User: The target is a DUF2750 domain-containing protein from Flavobacteriaceae, and the binder is an antibody Fv.
Target sequence: MIEKTEYLANKINQFIEKYGEVPPHWIFKPDSHPYSIFWRIGSGDEFCDCFYIWFEENCKTTEEKIDYFKKYNPPPRWLASVIDNIWDLEGWNEPFFDYTPYLKKLEELGFTGTSEYEQDLDDEKWLDKE
Starting design, VH then VL: VH: EVQLVESGGGLVQPGKSLKLSCEASGFPFSYNFMHWVRQAPGRGLESVAYINPDGSKAKYADAVKGRFTVSRDNAKNLLFLQMNILKSEDTAMYYCARMRPNRSYWGQGTMVTVSS VL: DIQMTQSPSSLPASLGDRVTINCQASQDIGDRLNWYQQKPGKAPKLLIYYASKLQDGVPSRFSGSGSGRDSSFTISSLESEDIGSYYCQQHSSSLATFGPGTKLEIK

The predicted pose of the binder on its target:
Amino acid sequence: MIEKTEYLANKINQFIEKYGEVPPHWIFKPDSHPYSIFWRIGSGDEFCDCFYIWFEENCKTTEEKIDYFKKYNPPPRWLASVIDNIWDLEGWNEPFFDYTPYLKKLEELGFTGTSEYEQDLDDEKWLDKE
Amino acid sequence: EVQLVESGGGLVQPGKSLKLSCEASGFPFSYNFMHWVRQAPGRGLESVAYINPDGSKAKYADAVKGRFTVSRDNAKNLLFLQMNILKSEDTAMYYCARMRPNRSYWGQGTMVTVSS
Amino acid sequence: DIQMTQSPSSLPASLGDRVTINCQASQDIGDRLNWYQQKPGKAPKLLIYYASKLQDGVPSRFSGSGSGRDSSFTISSLESEDIGSYYCQQHSSSLATFGPGTKLEIK
């Protein structure tokens, strides 16, 4: 559980002032990869703390989480993160986790790009990005 | 083109240590789970360990728990296997692998022989 | 740990034969099963994934089927280049396990 400090509360308020709510990762840092070290250090790590705190407070039901993510048209490479957040999964940290049934559920819910998930995730443009 | 190149194998006495390396290229190494798999001469394949992309989580086969440690250096695209308290049953070809359900890439292996 | 078995352990066969290798898991693994071929002195090669799906570049004479605890691998007409060892591998658990292998030999 991440402690909501006065510092983080102020940062969350800054996101709300700028975007109307705390936005998802690909809005905060366009052209980013979900597994980038960016999310574990500096401003990326701080964003993740702000997002998790805000998301837990504001998106409590599965339907609310779905509605939140649908507003932002997730890039295909981010769909696994969307799935994990909607259904409280840790598939990102399992070597053989199968997202296929969840990608099908997202498609039925109106998300796009589900067939491009692996192609975008493994795109050559990510070579040597770190 | 994906390449995985293992090194560090050799002849070692029981109870001693050896460290294997695997150099990766042709894919975003730091975004991938990496695996060590071994094969004793004339025997089948046995998973040894895996490590997650940032190196914070690893899992080991029961036969090597407490003796082997997997680690990685993402800045250098290197995967490691530290093998301590080696036993004769650890004699095997050791493969570095990137495994997914629908795709896998393997190195050519490095041979470790544990013999007095 | 999920235990994997294979039968037969050694399979002498003639060119052109239909060859079937069976694999059993100690618990239900759904379709989370792959088949690997290993030629002498080479690293393993993935042939079949998700029990029945053929990897790109793998000849159509290879096939797989099954789900749950029981799976099979078939070569419809054996060719000389198919000699080697064949392994099933479950990936239902985070540490994958392999079957003991089947050595395919010319009779």
Everything here, structures and binding effects alike, comes from computer modelling, not from laboratory measurement. Take the starting design as the reference. Could S93A in VL weaken the interaction with the target?

Expert: Unlikely; the predicted binding stays similar, so the reference is unchanged. Counting sequentially along each chain, residue 93 lies in CDR-L3, and both S93 and A93 only just reach the target's F96. The mutation trims a hydroxyl that does little there. The model also loses the H-bond from VL Y50 to the target's D98, apparently at little cost.

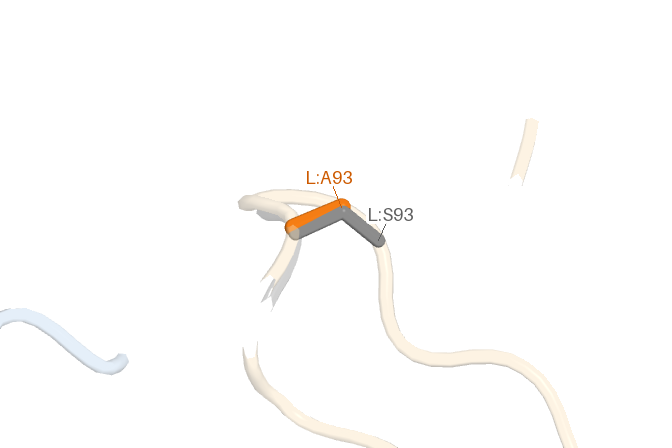
Close-up of VL S93A, with the old side chain in gray and the new one in orange; target residues are blue in these views, but none is close enough to be drawn here. Only one of the repeated predictions is pictured each time, with dashes for its possible hydrogen bonds; the text follows the consensus of the predictions, so the two can differ.

User: Would it be possible for you to tell me how binding shifts, if at all, with the S94D variant of VL?

Expert: It shifts downward in the prediction, and the reference stays as it was. S94, also in CDR-L3, sits against the target's P95. D94 keeps only marginal contact with P95 and F96. A likely reason is that a charged side chain gains little beside a proline and an aromatic ring.

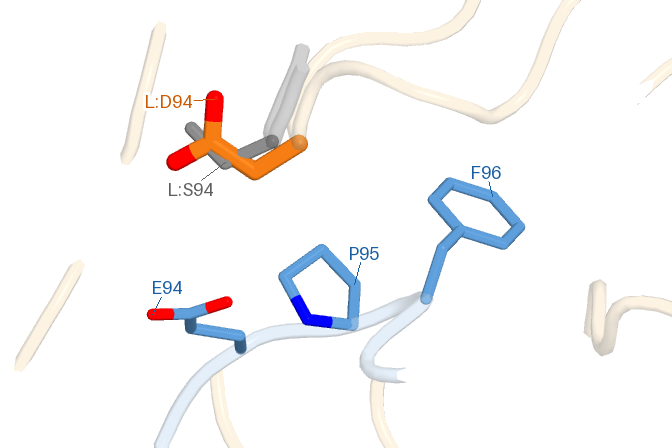
Close-up of VL S94D near the target's E94, P95 and F96.

User: Does D54L in VH make this binder stickier to the target?

Expert: No, about equally sticky, as far as the model can tell, so D54 stays in the reference. This CDR-H2 residue packs against the target's R40 and forms a salt bridge with it. L54 still packs on R40 but cannot pair with its charge. Perhaps the greasy contact makes up for the lost salt bridge; either way, that charge pair doesn't look essential.

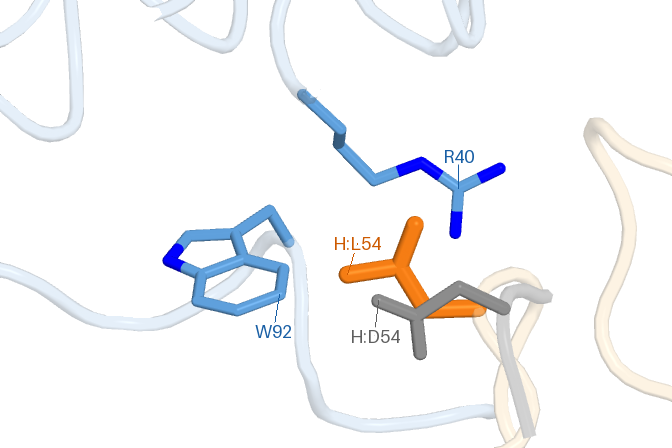
Close-up of VH D54L near the target's R40 and W92.

User: If the designers chose R100T in VH, would the binder hold onto the target more firmly?

Expert: No, less firmly, by prediction, and the reference keeps R100. In CDR-H3, R100 forms a salt bridge with the target's D122. T100 is short and uncharged, and is left with faint contacts to P95 and F96. VH P28 picks up packing on the target's L127, but that doesn't rescue the design. Losing the charge pair probably matters here.

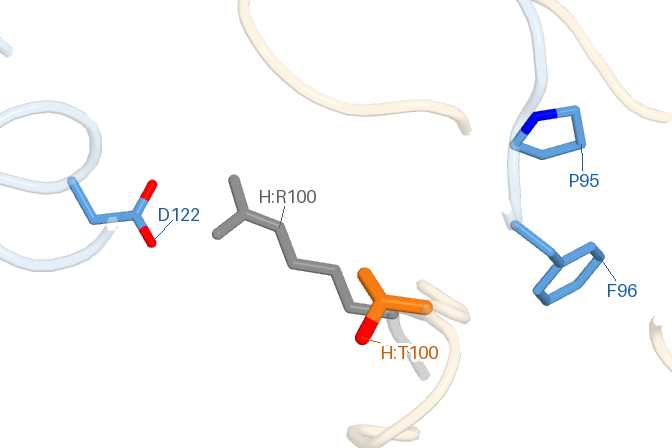
Close-up of VH R100T near the target's P95, F96 and D122.

User: Could R100P, at the same VH position, weaken the interaction?

Expert: Yes, and by a large margin in the prediction, so R100 remains in the reference. Proline has no charge to offer D122, so the salt bridge goes. The model doesn't place P100 confidently, which leaves its new contacts unknown. Proline also restricts the backbone, which may add to the harm in this loop.

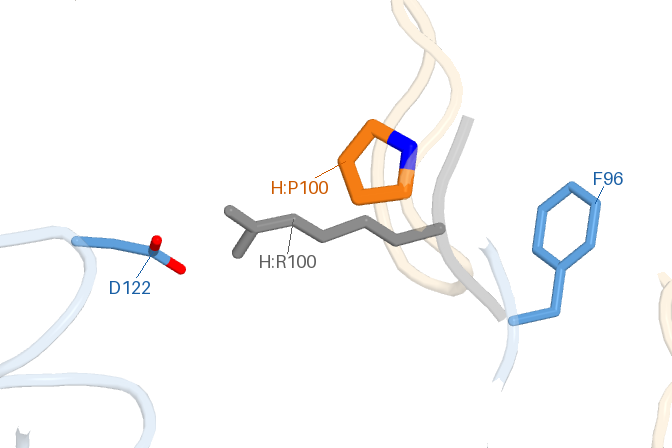
Close-up of VH R100P near the target's F96 and D122.

User: How does binding shift, if at all, with F33V in VH?

Expert: It is expected to shift sharply downward, and the mutation isn't carried forward. F33, in CDR-H1, packs across the target's N93, E94 and P95, whereas V33 reaches only P95. Its neighbour Y31 also moves: it gives up H33, W126 and its H-bond to E130, and turns to R40 and the backbone of S36. Valine is probably too small, without an aromatic ring, to fill the space F33 occupies.

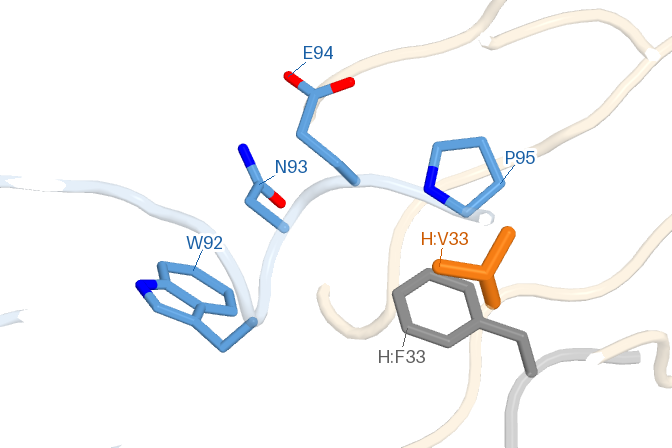
Close-up of VH F33V near the target's W92, N93, E94 and P95.

User: Does Y50N in VH make the binder stickier?

Expert: No, less sticky, according to the model, so the reference holds on to Y50. This CDR-H2 tyrosine packs on the target's P95; N50 is smaller and polar, and hardly meets it. VH K57 meanwhile loses both its salt bridge with E94 and its H-bond to the backbone of N93. The decline may reflect both the lost ring and the disturbed lysine, and the prediction can't separate them.

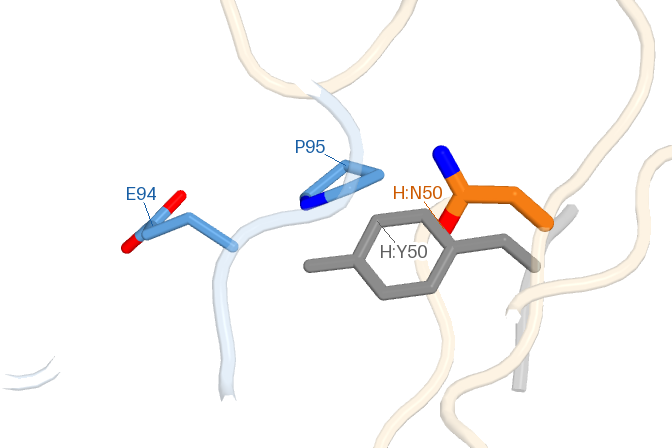
Close-up of VH Y50N near the target's E94 and P95.

User: Back at VH position 100, would R100I let the binder hold on more firmly?

Expert: No, far less firmly in the prediction, and R100 stays. Isoleucine has bulk but no charge, so it can't replace the salt bridge with D122. Its position is modelled without confidence, so any new contacts are uncertain. Threonine, proline and isoleucine all fall short here, which is consistent with a need for positive charge.

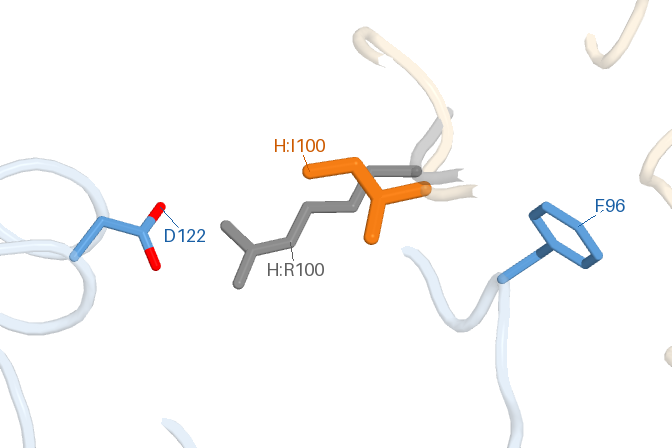
Close-up of VH R100I near the target's F96 and D122.

User: Could S94T in VL weaken the interaction?

Expert: Yes, the model expects a large loss, so S94 stays in the reference. T94 still packs on the target's P95, just as S94 does, so the direct contact doesn't account for the drop. What disappears is the salt bridge between VH K57 and the target's E94. The extra methyl group may crowd this spot slightly, but that is a tentative reading.

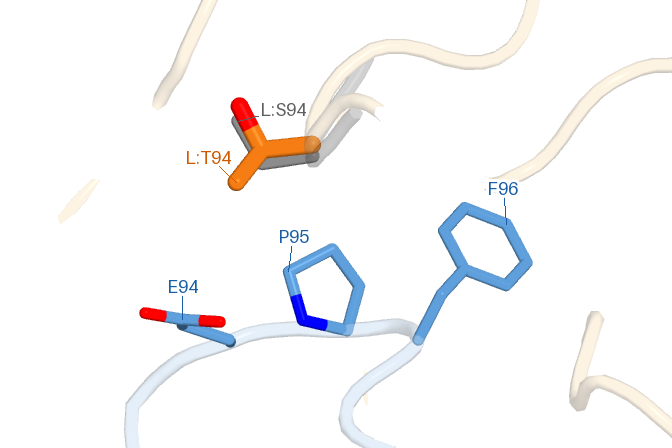
Close-up of VL S94T near the target's E94, P95 and F96.

User: What shift, if any, comes with H35I in VH?

Expert: A steep downward one is predicted, and the mutation is dropped. H35, at the end of CDR-H1, packs on the target's P95 and F96. The model finds no reliable placement for I35, so what replaces those contacts is unclear. One possibility is that isoleucine, which is neither aromatic nor polar, can't stand in for histidine beside F96.

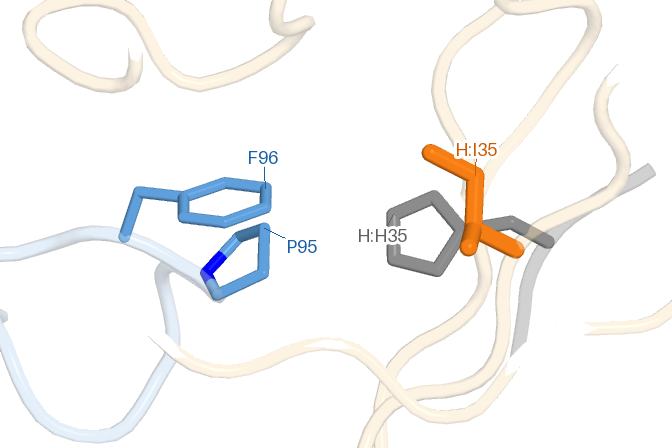
Close-up of VH H35I near the target's P95 and F96.

User: Does S92K in VL make the binder stickier?

Expert: Yes, stickier, by prediction, and the reference now carries K92. The contacts don't explain why: neither S92 nor K92, in CDR-L3, has a steady partner on the target. The mutation adds a positive charge and a longer side chain, but nothing in the model ties the gain to a particular target residue.

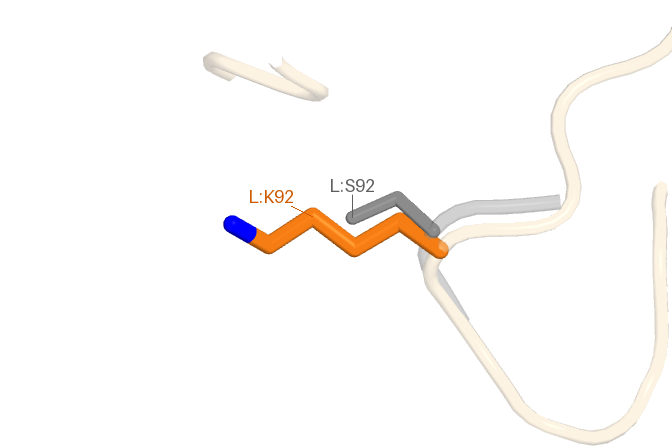
Close-up of VL S92K, with no target residue close enough to be drawn.

User: With K92 in place, would F33W in VH make the binder hold on more firmly?

Expert: No, much less firmly, the model suggests, so F33 stays alongside K92. W33 still packs on the target's N93, E94 and P95, but the surroundings suffer. VH H35 loses P95, N52 loses its H-bond to N93, and K57 loses its salt bridge with E94. VH P28 gains packing on D122, which doesn't compensate. Tryptophan is probably too large for this site, as valine seems too small.

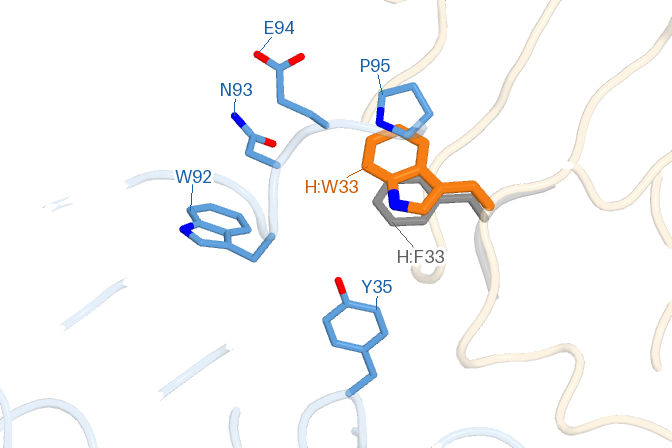
Close-up of VH F33W near the target's Y35, W92, N93, E94 and P95.

User: Could Y31K in VH weaken the interaction?

Expert: Yes, it likely weakens it, and the reference doesn't change. Y31, in CDR-H1, packs on the target's H33, Y35, S36, W126 and E130. K31 keeps only H33 and Y35, and adds an H-bond to the backbone of K129. Lysine's flexible chain probably can't replace the broad packing of an aromatic ring.

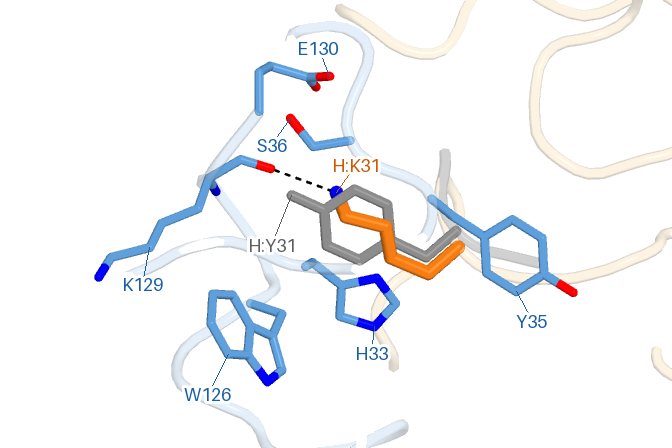
Close-up of VH Y31K near the target's H33, Y35, S36, W126, K129 and E130.

User: How does binding shift, if at all, with M99W in VH?

Expert: It shifts far downward in the prediction, so M99 is kept. M99, in CDR-H3, packs on the target's F96. W99 has no dependable modelled position, so its contacts can't be read. Tryptophan's bulk may simply be hard to fit where methionine sits.

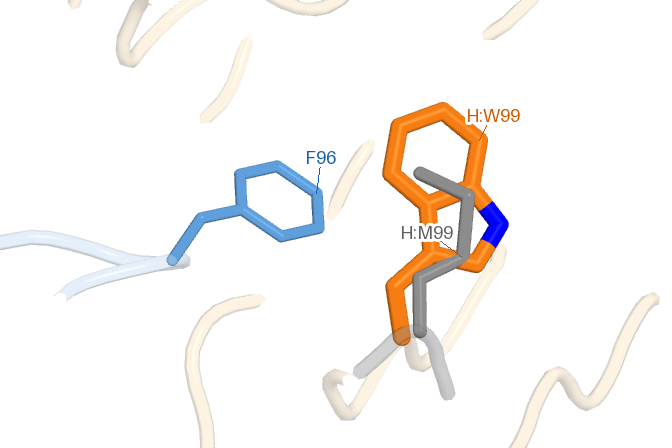
Close-up of VH M99W near the target's F96.

User: Does R32K in VL make the binder stickier?

Expert: Yes, stickier, in the model's view, and the reference now has K32 as well as K92. In CDR-L1, R32 packs on the target's D98 and forms a salt bridge with it, and K32 does both too. The positive charge is therefore preserved, but the contacts don't show why lysine does better. VL D31 even ends up near D98, a pairing of like charges that would normally be unfavorable.

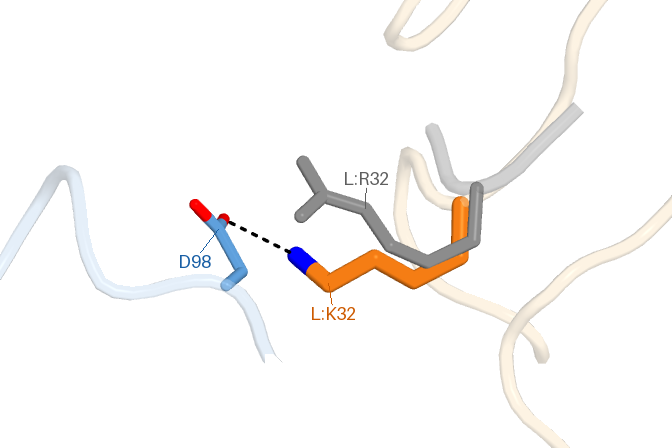
Close-up of VL R32K near the target's D98.

User: And S104A in VH: would the binder hold on more firmly?

Expert: No, about as firmly as before, by prediction, so S104 stays. Neither serine nor alanine at this CDR-H3 position has a steady contact with the target. Removing one hydroxyl away from the interface would be expected to change little.

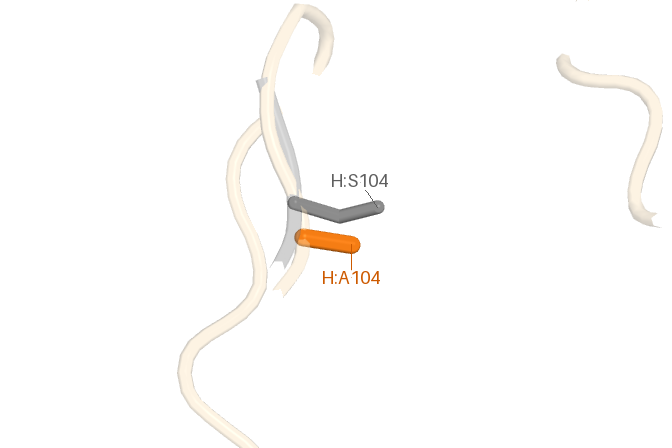
Close-up of VH S104A, with no target residue close enough to be drawn.

User: Which design comes out best overall, and how does it compare with the start?

Expert: The best is the starting design with S92K/R32K, both in VL, and its predicted binding is far better than the start's. The original VH is unchanged, and the main contacts persist. The final model also shows VH P53 packing on the target's Y35 and VH R103 forming a salt bridge with D122.
Final design, VH then VL: VH: EVQLVESGGGLVQPGKSLKLSCEASGFPFSYNFMHWVRQAPGRGLESVAYINPDGSKAKYADAVKGRFTVSRDNAKNLLFLQMNILKSEDTAMYYCARMRPNRSYWGQGTMVTVSS VL: DIQMTQSPSSLPASLGDRVTINCQASQDIGDKLNWYQQKPGKAPKLLIYYASKLQDGVPSRFSGSGSGRDSSFTISSLESEDIGSYYCQQHKSSLATFGPGTKLEIK

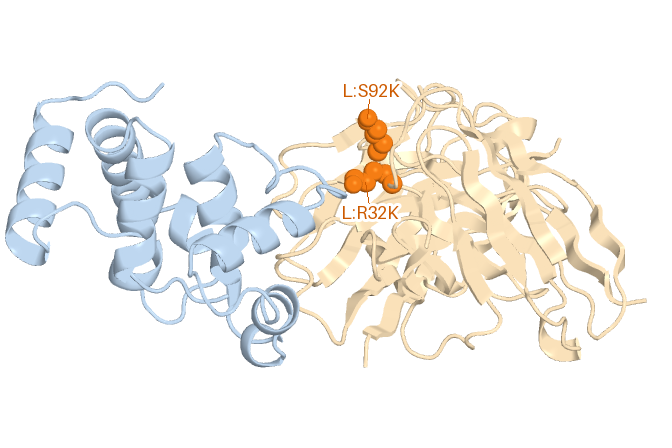
The whole final complex, with the target in pale blue, the binder in pale orange, and the side chains that differ from the start, VL K92 and K32, as orange spheres.

User: So what does this target want from a binder?

Expert: The predictions favor an aromatic and nonpolar center with charged residues around it. The target's P95 and F96 form the middle. VH F33 suits its place there better than the smaller valine or the larger tryptophan, and replacing Y50, H35 or M99 with the residues tried also costs predicted binding. Y31 appears to need its ring for the patch around H33, Y35 and W126.

Around that center, charge matters, though not equally everywhere. At VH 100, keep arginine facing D122, since every uncharged replacement tried is worse. At VL 32, keep a positive charge facing D98, with lysine favored over arginine. VH K57 deserves protection too: its salt bridge with E94 is missing in several weaker designs, though other changes accompany each loss. By contrast, the salt bridge from VH D54 to R40 seems replaceable by leucine's packing.

In VL, keep S94 small, as both aspartate and threonine do worse there. Lysine at VL 92 is favored for reasons the contacts leave open, while VL S93 and VH S104 tolerate alanine. What to avoid, then, is uncharged residues at VH 100, a change of size at VH 33, and added bulk or negative charge at VL 94.